Researcher: The target is a short-chain dehydrogenase/reductase (SDR) from Phascolarctobacterium: MDKFDFNGKKVLVTGASSGVGREVAILLSAMGAKVVIVARRETELQKTLSLMEGSGHSYRVLDLTDFDGIVETVKDIIAKDGEKLDYIAHCAGLAVPIPLRSMSLANISQIFSSNTYSFMALLKCVAQKRLFNDGGAVVGISSCVGVYGQAANAVYGASKGAMDAFMKSAAKELRPRKIRVNTICPCGIKTEMLANQAVKAIEGDAINELPDYLMLPDKIASIVVALLSDSMQYISGVAIDVDEAKTWED

The starting nanobody, numbered sequentially, is: QVQLVETGGGLVQPGGSLRLSCAASGFIVSEYINGWARQVPGKGLEWVSYITDKDVTGYQDSVKGRFTISRDNAKSTVYLQMNSLKPEDTAVYYCATADPDFSFFLGMASWGQGTQVTVSS

Predicted structure:
């Protein structure tokens, strides 16, 4: 019995030019889904497309800070073949350090536009019966920084906390249509881990010594795909910690 | 293929200035997050500054007001102007680029070879 069967399903994957989104797109394609991938960089989307199995996949170049552009792109995706979406994997996200004294409306707005408002625009589309099928699901990539906090990431954490709060209300509103909405909260990389990654890459060490967080994309992708699947049909409205029960300091 | 090459390092007296350059090829610099990190002797690598694809800049507290990141898209070059240099700024400085759709410095960052900056009398 196939545990995760996406045959005949149409899926939108954001942030699909690299990282978790790329891995989600590849995995869904291997499971029989028809996948539309979106990101800002056409060359990287073409690379992701080349790694996917099966046929009927497509890509769209889309800036996720453009709320109305997201809505119009989803409408165009449906208009192209007349098929509604069944699933959305929202894997795009922006994390840059902003110390409290360095906050500005501009840097706050960029982070919220990328992380929070983009998700809201997608759920606006899910609410349209002409665009999204009943019985479908949405998974967004949140962060444990929104749960536990981290110095210099207050804006990032706030954006992910807002995403989680929005998700819970959206899940209740979409429940009559049997549409599930969840987020996962992986823990990001501490500053020391990021520093170690750059040192290893620069010294020309073998790729197999990459920092632990580089191994997260394919494992996180597996969790995203599982949460989209019908096997998780009673799971909706939850922000799921994906942190191995680690204690986080700073 | 993405390549980043840093230049402009050297020896400078405390209070002096240097301008680091990062020549980029294989991608459009304005579509990425571009940044600088440094390896301080006896410490791990730490971020210094970044400029996003929307021209939003950020600085570590220890360099804010002294360092300025900029980008010349026509020359595919990222700059770090370093003023009022202190001995604690001594480090190997690396240029880096990251996908704006996937977290700054997570996973898929590309890095240059580095340039030494030494601040001493």

Modeller: All structures here are computed, so every effect on binding is a prediction, not a measurement.

Researcher: What happens if the nanobody takes valine 56 to alanine in CDR2, plus phenylalanine 102 to leucine and phenylalanine 105 to leucine in CDR3?

Modeller: That candidate is predicted to bind far worse than the parent sequence, with no reliable pose. In the parent, Val56 rests against target Ala106 and Asn107, Phe102 meets target Gly19 and Val20, and Phe105 grazes target Leu194. Smaller side chains may loosen that fit.

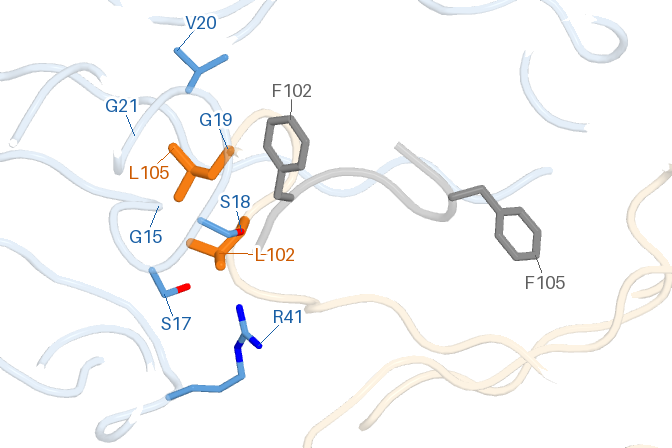
Leucines 102 and 105 near target Gly19 and Val20, with old side chains gray, new ones orange and target residues blue. In every panel, a dashed line is a polar contact in that particular model; the discussion ignores those that don't recur across predictions.

Researcher: And tyrosine 50 to alanine, aspartate 53 to glycine and aspartate 99 to leucine?

Modeller: It ranks far lower, and its placement is uncertain. In CDR2, Tyr50 covers target Val96 and Pro97 and hydrogen-bonds to the latter's backbone, while Asp53 forms a salt bridge with target Arg40. Asp99 in CDR3 pairs with target Arg41 and hydrogen-bonds to Ser17 and Ser18. The replacements lack the ring and both charges.

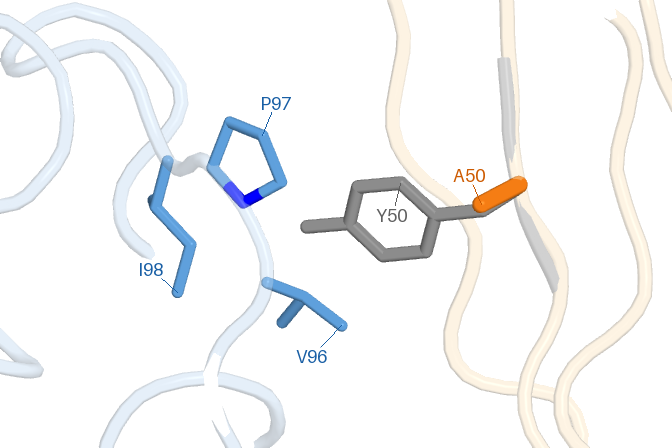
Tyrosine 50 to alanine beside target Val96 and Pro97.

Researcher: What about tyrosine 32 to aspartate, threonine 57 to alanine and aspartate 101 to serine?

Modeller: These changes are predicted to impair binding severely, leaving no dependable pose. Tyr32 in CDR1 lies against target Arg41 and hydrogen-bonds to it, and Asp101 in CDR3 bonds to the backbone at target Arg40 and Gly93. Shorter side chains may not reach the arginines. Thr57 only brushes target Asn107.

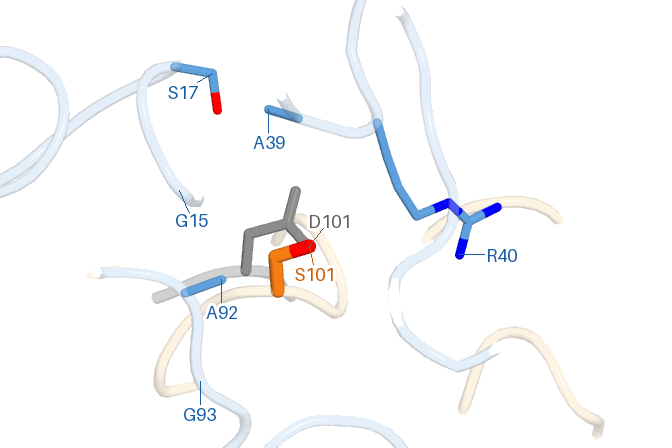
Aspartate 101 to serine near target Arg40 and Gly93.

Researcher: Suppose we combine lysine 54 to asparagine, aspartate 99 to serine and aspartate 101 to isoleucine.

Modeller: The candidate underperforms badly in silico and finds no convincing position. It gives up the salt bridge from Lys54 in CDR2 to target Asp63, along with two negative charges that suit the target's Arg40 and Arg41.

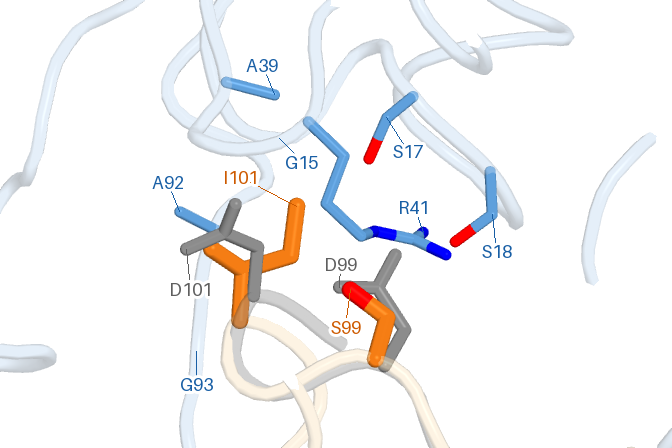
Serine 99 and isoleucine 101 near target Ser17, Ser18 and Arg41.

Researcher: Within CDR3, how do aspartate 101 to tryptophan, leucine 106 to valine and glycine 107 to asparagine fare?

Modeller: They rank far lower, without a trustworthy pose. Leu106 merely grazes target Leu194 and Gly107 has no lasting contact, so I suspect the tryptophan, a bulky ring where a small acid meets the target's backbone.

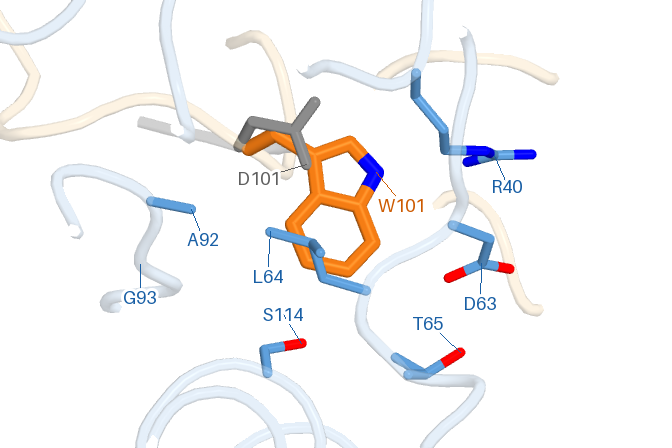
Aspartate 101 to tryptophan near target Arg40, Ala92 and Gly93.

Researcher: And lysine 54 to glutamate, tyrosine 59 to tryptophan and aspartate 99 to serine?

Modeller: Binding is predicted to be much worse, and the pose is unresolved. Glu54 could repel target Asp63, and Ser99 cannot form a salt bridge with target Arg41. Tyr59 in CDR2 has only glancing contact with target Pro99 and Ser102.

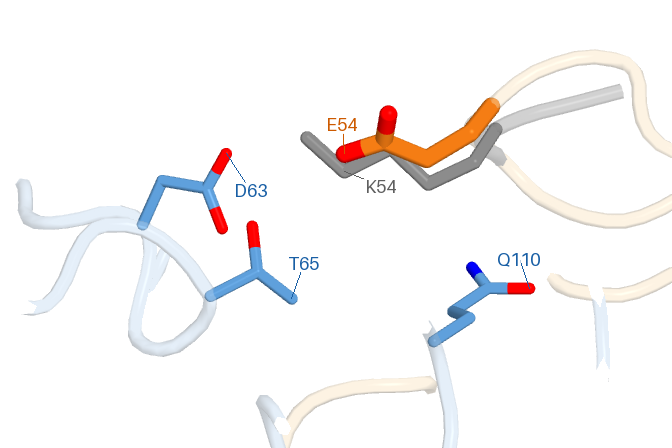
Lysine 54 to glutamate beside target Asp63, Thr65 and Gln110.

Researcher: What about valine 56 to isoleucine, phenylalanine 104 to glutamate and glycine 107 to alanine?

Modeller: This candidate is predicted to bind far better and becomes the parent sequence. The longer Ile56 keeps target Ala106 and Asn107 and also reaches Gln110. In CDR3, where Phe104 skimmed target Ala95, Glu104 forms a salt bridge with target Lys160. Ala107 makes no stable contact. The pose shifts, pairing binder Asp101 with target Arg40 and bringing binder Tyr94 and Trp111 against target Ile207, so no single change can claim the gain.

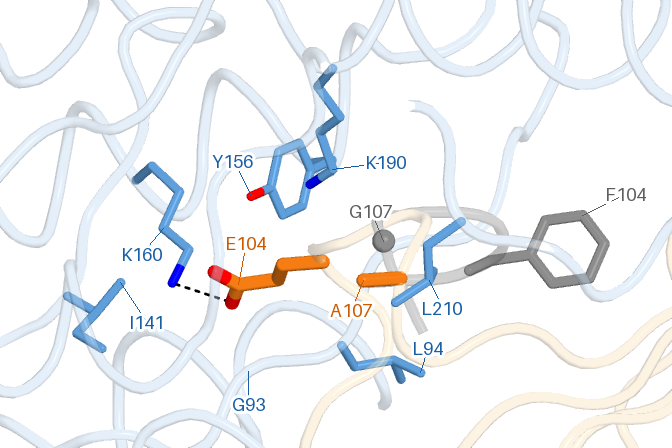
Glutamate 104 and alanine 107, with target Tyr156 and Lys160.

Researcher: On that parent, what do lysine 54 to histidine, phenylalanine 102 to glycine and serine 103 to glycine do?

Modeller: They are predicted to improve binding, and all carry forward. His54 trades the lysine's salt bridge for hydrogen bonds to target Asp63, Thr65 and Gln110, probably also easing repulsion from target Arg40. Position 102 loses its ring contacts, but both glycines hydrogen-bond to target Gly93, backbone to backbone. Their flexibility may let the loop lie closer. The pose moves, losing the new Tyr94 contact and Asp101 salt bridge.

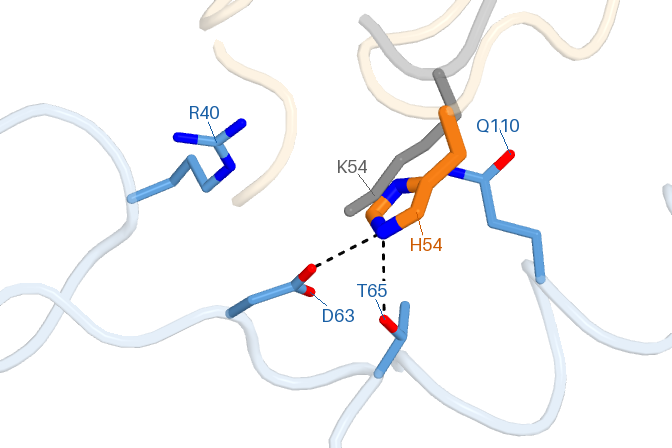
Lysine 54 to histidine among target Arg40, Asp63, Thr65 and Gln110.

Researcher: How about alanine 98 to glycine, leucine 106 to phenylalanine and methionine 108 to asparagine, all in CDR3?

Modeller: The candidate outperforms the parent in silico and replaces it. Leu106 only brushed target Ala95 and Met193, whereas Phe106 sits against target Pro97, a good partner for an aromatic ring. Positions 98 and 108 make no persistent contact before or after, though they may shape the loop. In the shifted pose, binder Asp101 meets target Ala92, while binder Gly103 and Glu104 engage target Ala95.

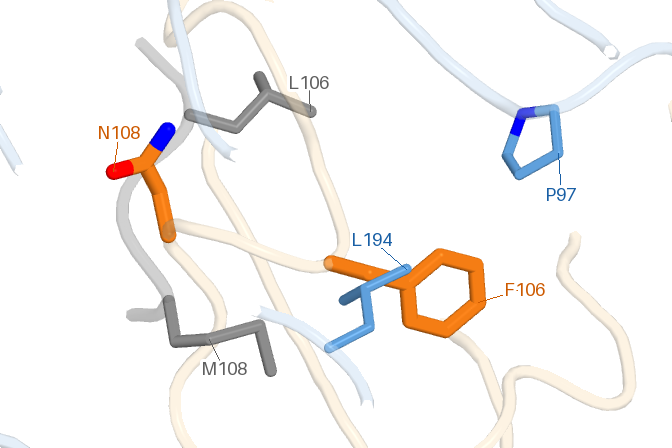
Phenylalanine 106 and asparagine 108, with target Pro97 and Leu194.

Researcher: And tyrosine 59 to leucine, aspartate 99 to asparagine and proline 100 to threonine?

Modeller: That ranks far below the parent. Neutral Asn99 still touches target Ser18 and Arg41 but loses the salt bridge and the bond to Ser17. Thr100 drops the proline's contact with target Arg40, and binder Asp101 loses its bonds to the target's backbone, suggesting a disturbed loop. Leu59 stays peripheral, and the contacts gained around CDR2 apparently cannot compensate.

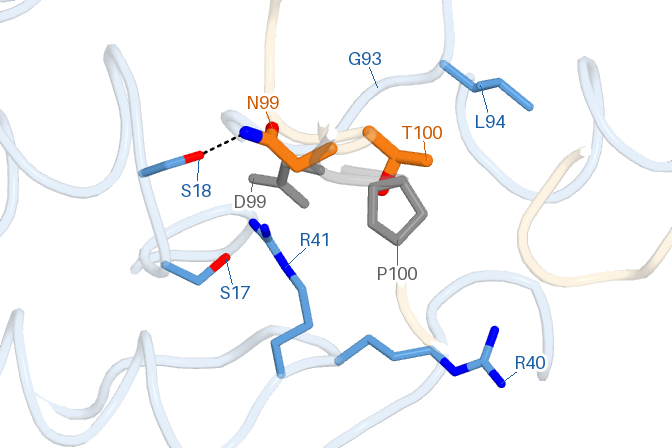
Asparagine 99 and threonine 100 near target Ser18, Arg40 and Arg41.

Researcher: What follows from glutamate 31 to tyrosine, glycine 103 to tryptophan and glutamate 104 to valine?

Modeller: A large drop in predicted binding. Trp103 reaches target Val20, Ile141 and Pro186 but loses the backbone bond to Gly93. Val104 hardly meets target Ala95, and binder Asp101 leaves target Ala92. Position 31 in CDR1 remains marginal. Added bulk may not make up for a closely seated loop.

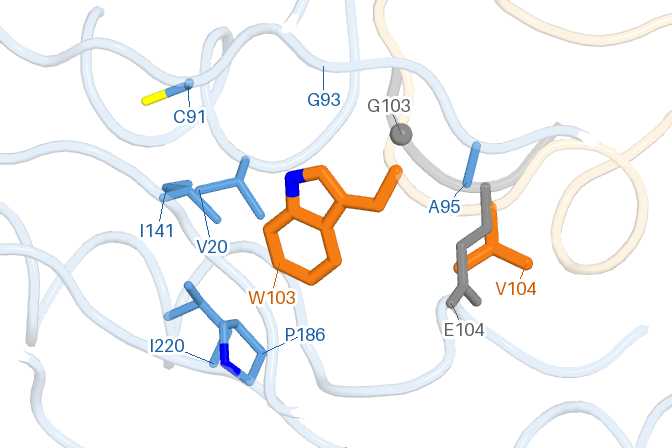
Tryptophan 103 and valine 104 near target Val20, Ala95 and Ile141.

Researcher: Then tyrosine 32 to phenylalanine, tyrosine 50 to aspartate and glycine 103 to asparagine?

Modeller: It is predicted to bind much worse, with no credible pose. Phe32 lacks a hydroxyl to bond with target Arg41, Asp50 would put charge against nonpolar target Val96 and Pro97, and Asn103 might crowd the backbone pairing.

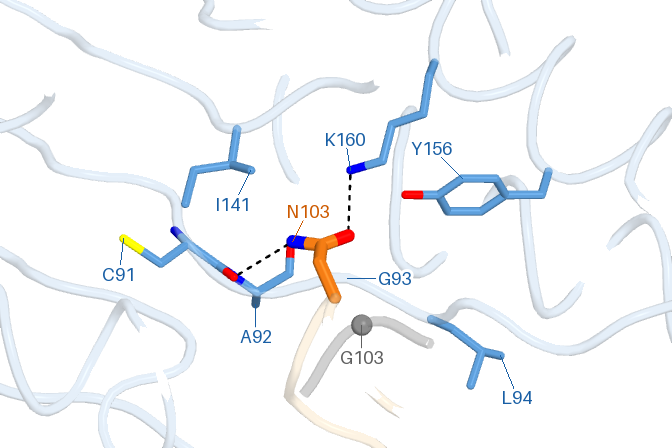
Glycine 103 to asparagine near target Gly93 and Leu94.

Researcher: What about isoleucine 33 to leucine, tyrosine 50 to glutamine and threonine 52 to proline?

Modeller: This one underperforms heavily in silico and cannot be placed reliably. Ile33 in CDR1 leans on target Leu94, which leucine might also manage. Gln50, however, has no ring for target Pro97, and proline cannot reproduce the hydrogen bond from Thr52 in CDR2 to target Gln110.

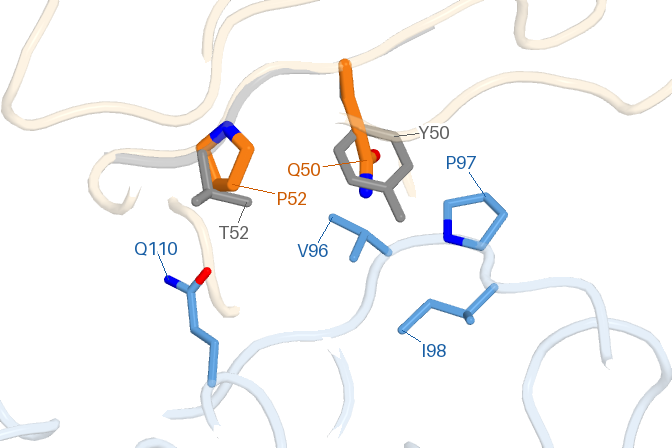
Glutamine 50 and proline 52 near target Pro97 and Gln110.

Researcher: And threonine 52 to valine, aspartate 53 to tryptophan and phenylalanine 106 to serine?

Modeller: They rank far lower, with the pose in doubt. The changes remove two polar partners of target Gln110, the acid facing target Arg40 and a ring covering target Pro97. Any of these losses could matter.

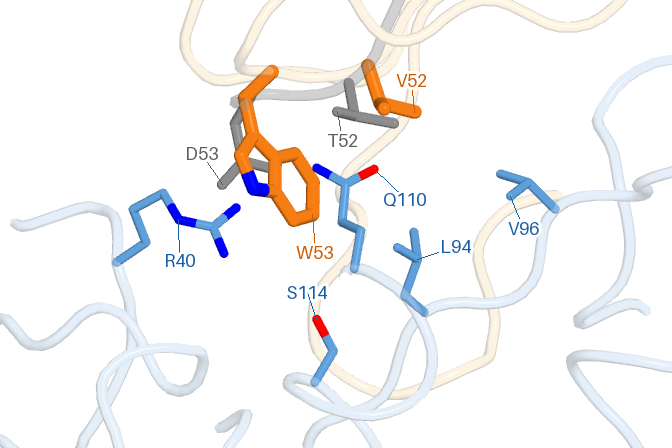
Valine 52 and tryptophan 53 near target Arg40 and Gln110.

Researcher: How do aspartate 99 to threonine, glycine 102 to alanine and phenylalanine 105 to tyrosine compare?

Modeller: Together they are predicted to impair binding greatly. Like asparagine, Thr99 keeps target Ser18 but loses Ser17 and the salt bridge to Arg41. As the pose shifts, positions 102 and 105 lose their backbone bonds to target Gly93 and Ala95, retaining only faint contacts.

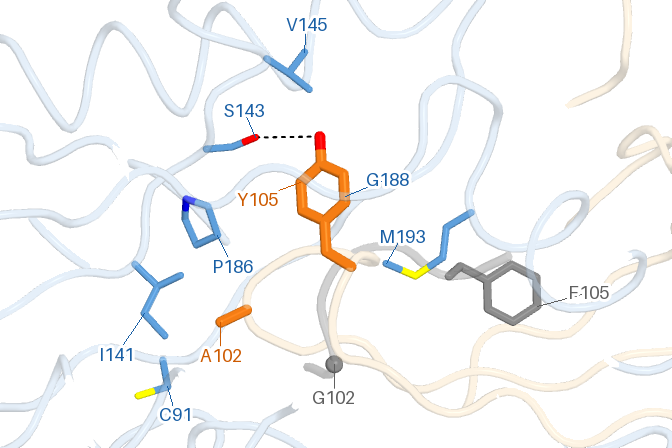
Alanine 102 and tyrosine 105 near target Cys91, Ser143 and Pro186.

Researcher: What about glutamate 31 to tryptophan, aspartate 53 to glutamine and aspartate 99 to isoleucine?

Modeller: The candidate ranks far lower and has no secure pose. Glu31 only skirts the target's arginines, but both aspartates form salt bridges with them. Ile99 also cannot hydrogen-bond through its side chain to target Ser17 or Ser18.

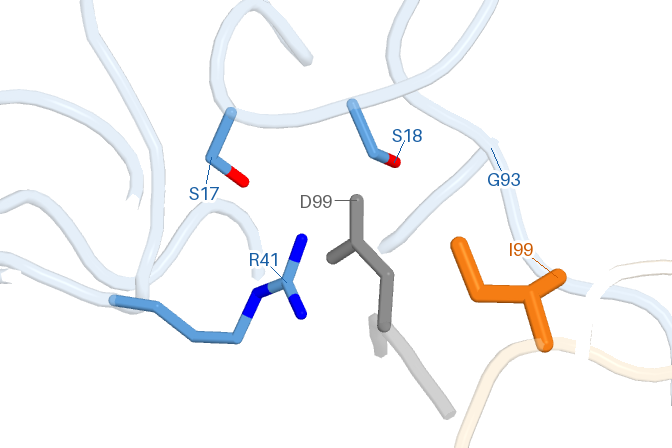
Aspartate 99 to isoleucine beside target Ser17, Ser18 and Arg41.

Researcher: Which design is best overall?

Modeller: The current parent, with Gly98, Phe106 and Asn108 added to the earlier retained changes. It is predicted to bind far better than the start, with a confidently modelled interface: QVQLVETGGGLVQPGGSLRLSCAASGFIVSEYINGWARQVPGKGLEWVSYITDHDITGYQDSVKGRFTISRDNAKSTVYLQMNSLKPEDTAVYYCATGDPDGGEFFANASWGQGTQVTVSS

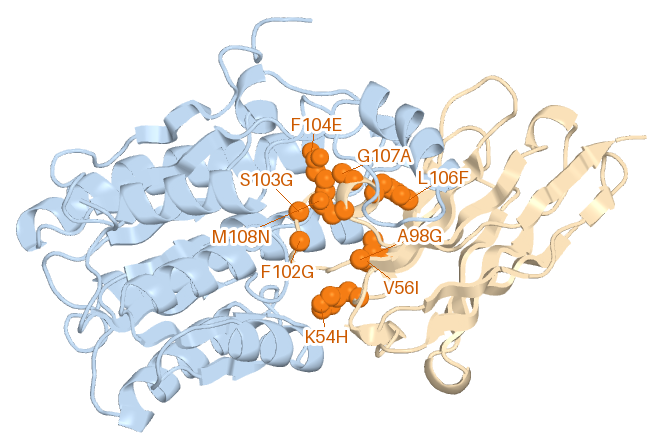
The final complex, with the target pale blue, the binder pale orange and changed side chains as orange spheres.

Researcher: What does this target want from a binder?

Modeller: The predictions favor aspartates at binder positions 53, 99 and 101 around target Arg40 and Arg41, supported by Tyr32 and Pro100. They favor binder Tyr50 and Phe106, alongside framework Trp47, over target Pro97. Around target Gln110, they favor hydrogen-bonding Thr52 and His54 with nonpolar Ile56. Glycines at binder positions 102 and 103 suit backbone pairing with target Gly93 and Ala95. Binder Glu104 also rests on Ala95, though its salt bridge does not persist.

Changes always came in groups, so these individual preferences are inferences. Still, the predictions argue against neutralizing those aspartates, removing the ring at position 50, or putting bulky side chains at 101 or 103.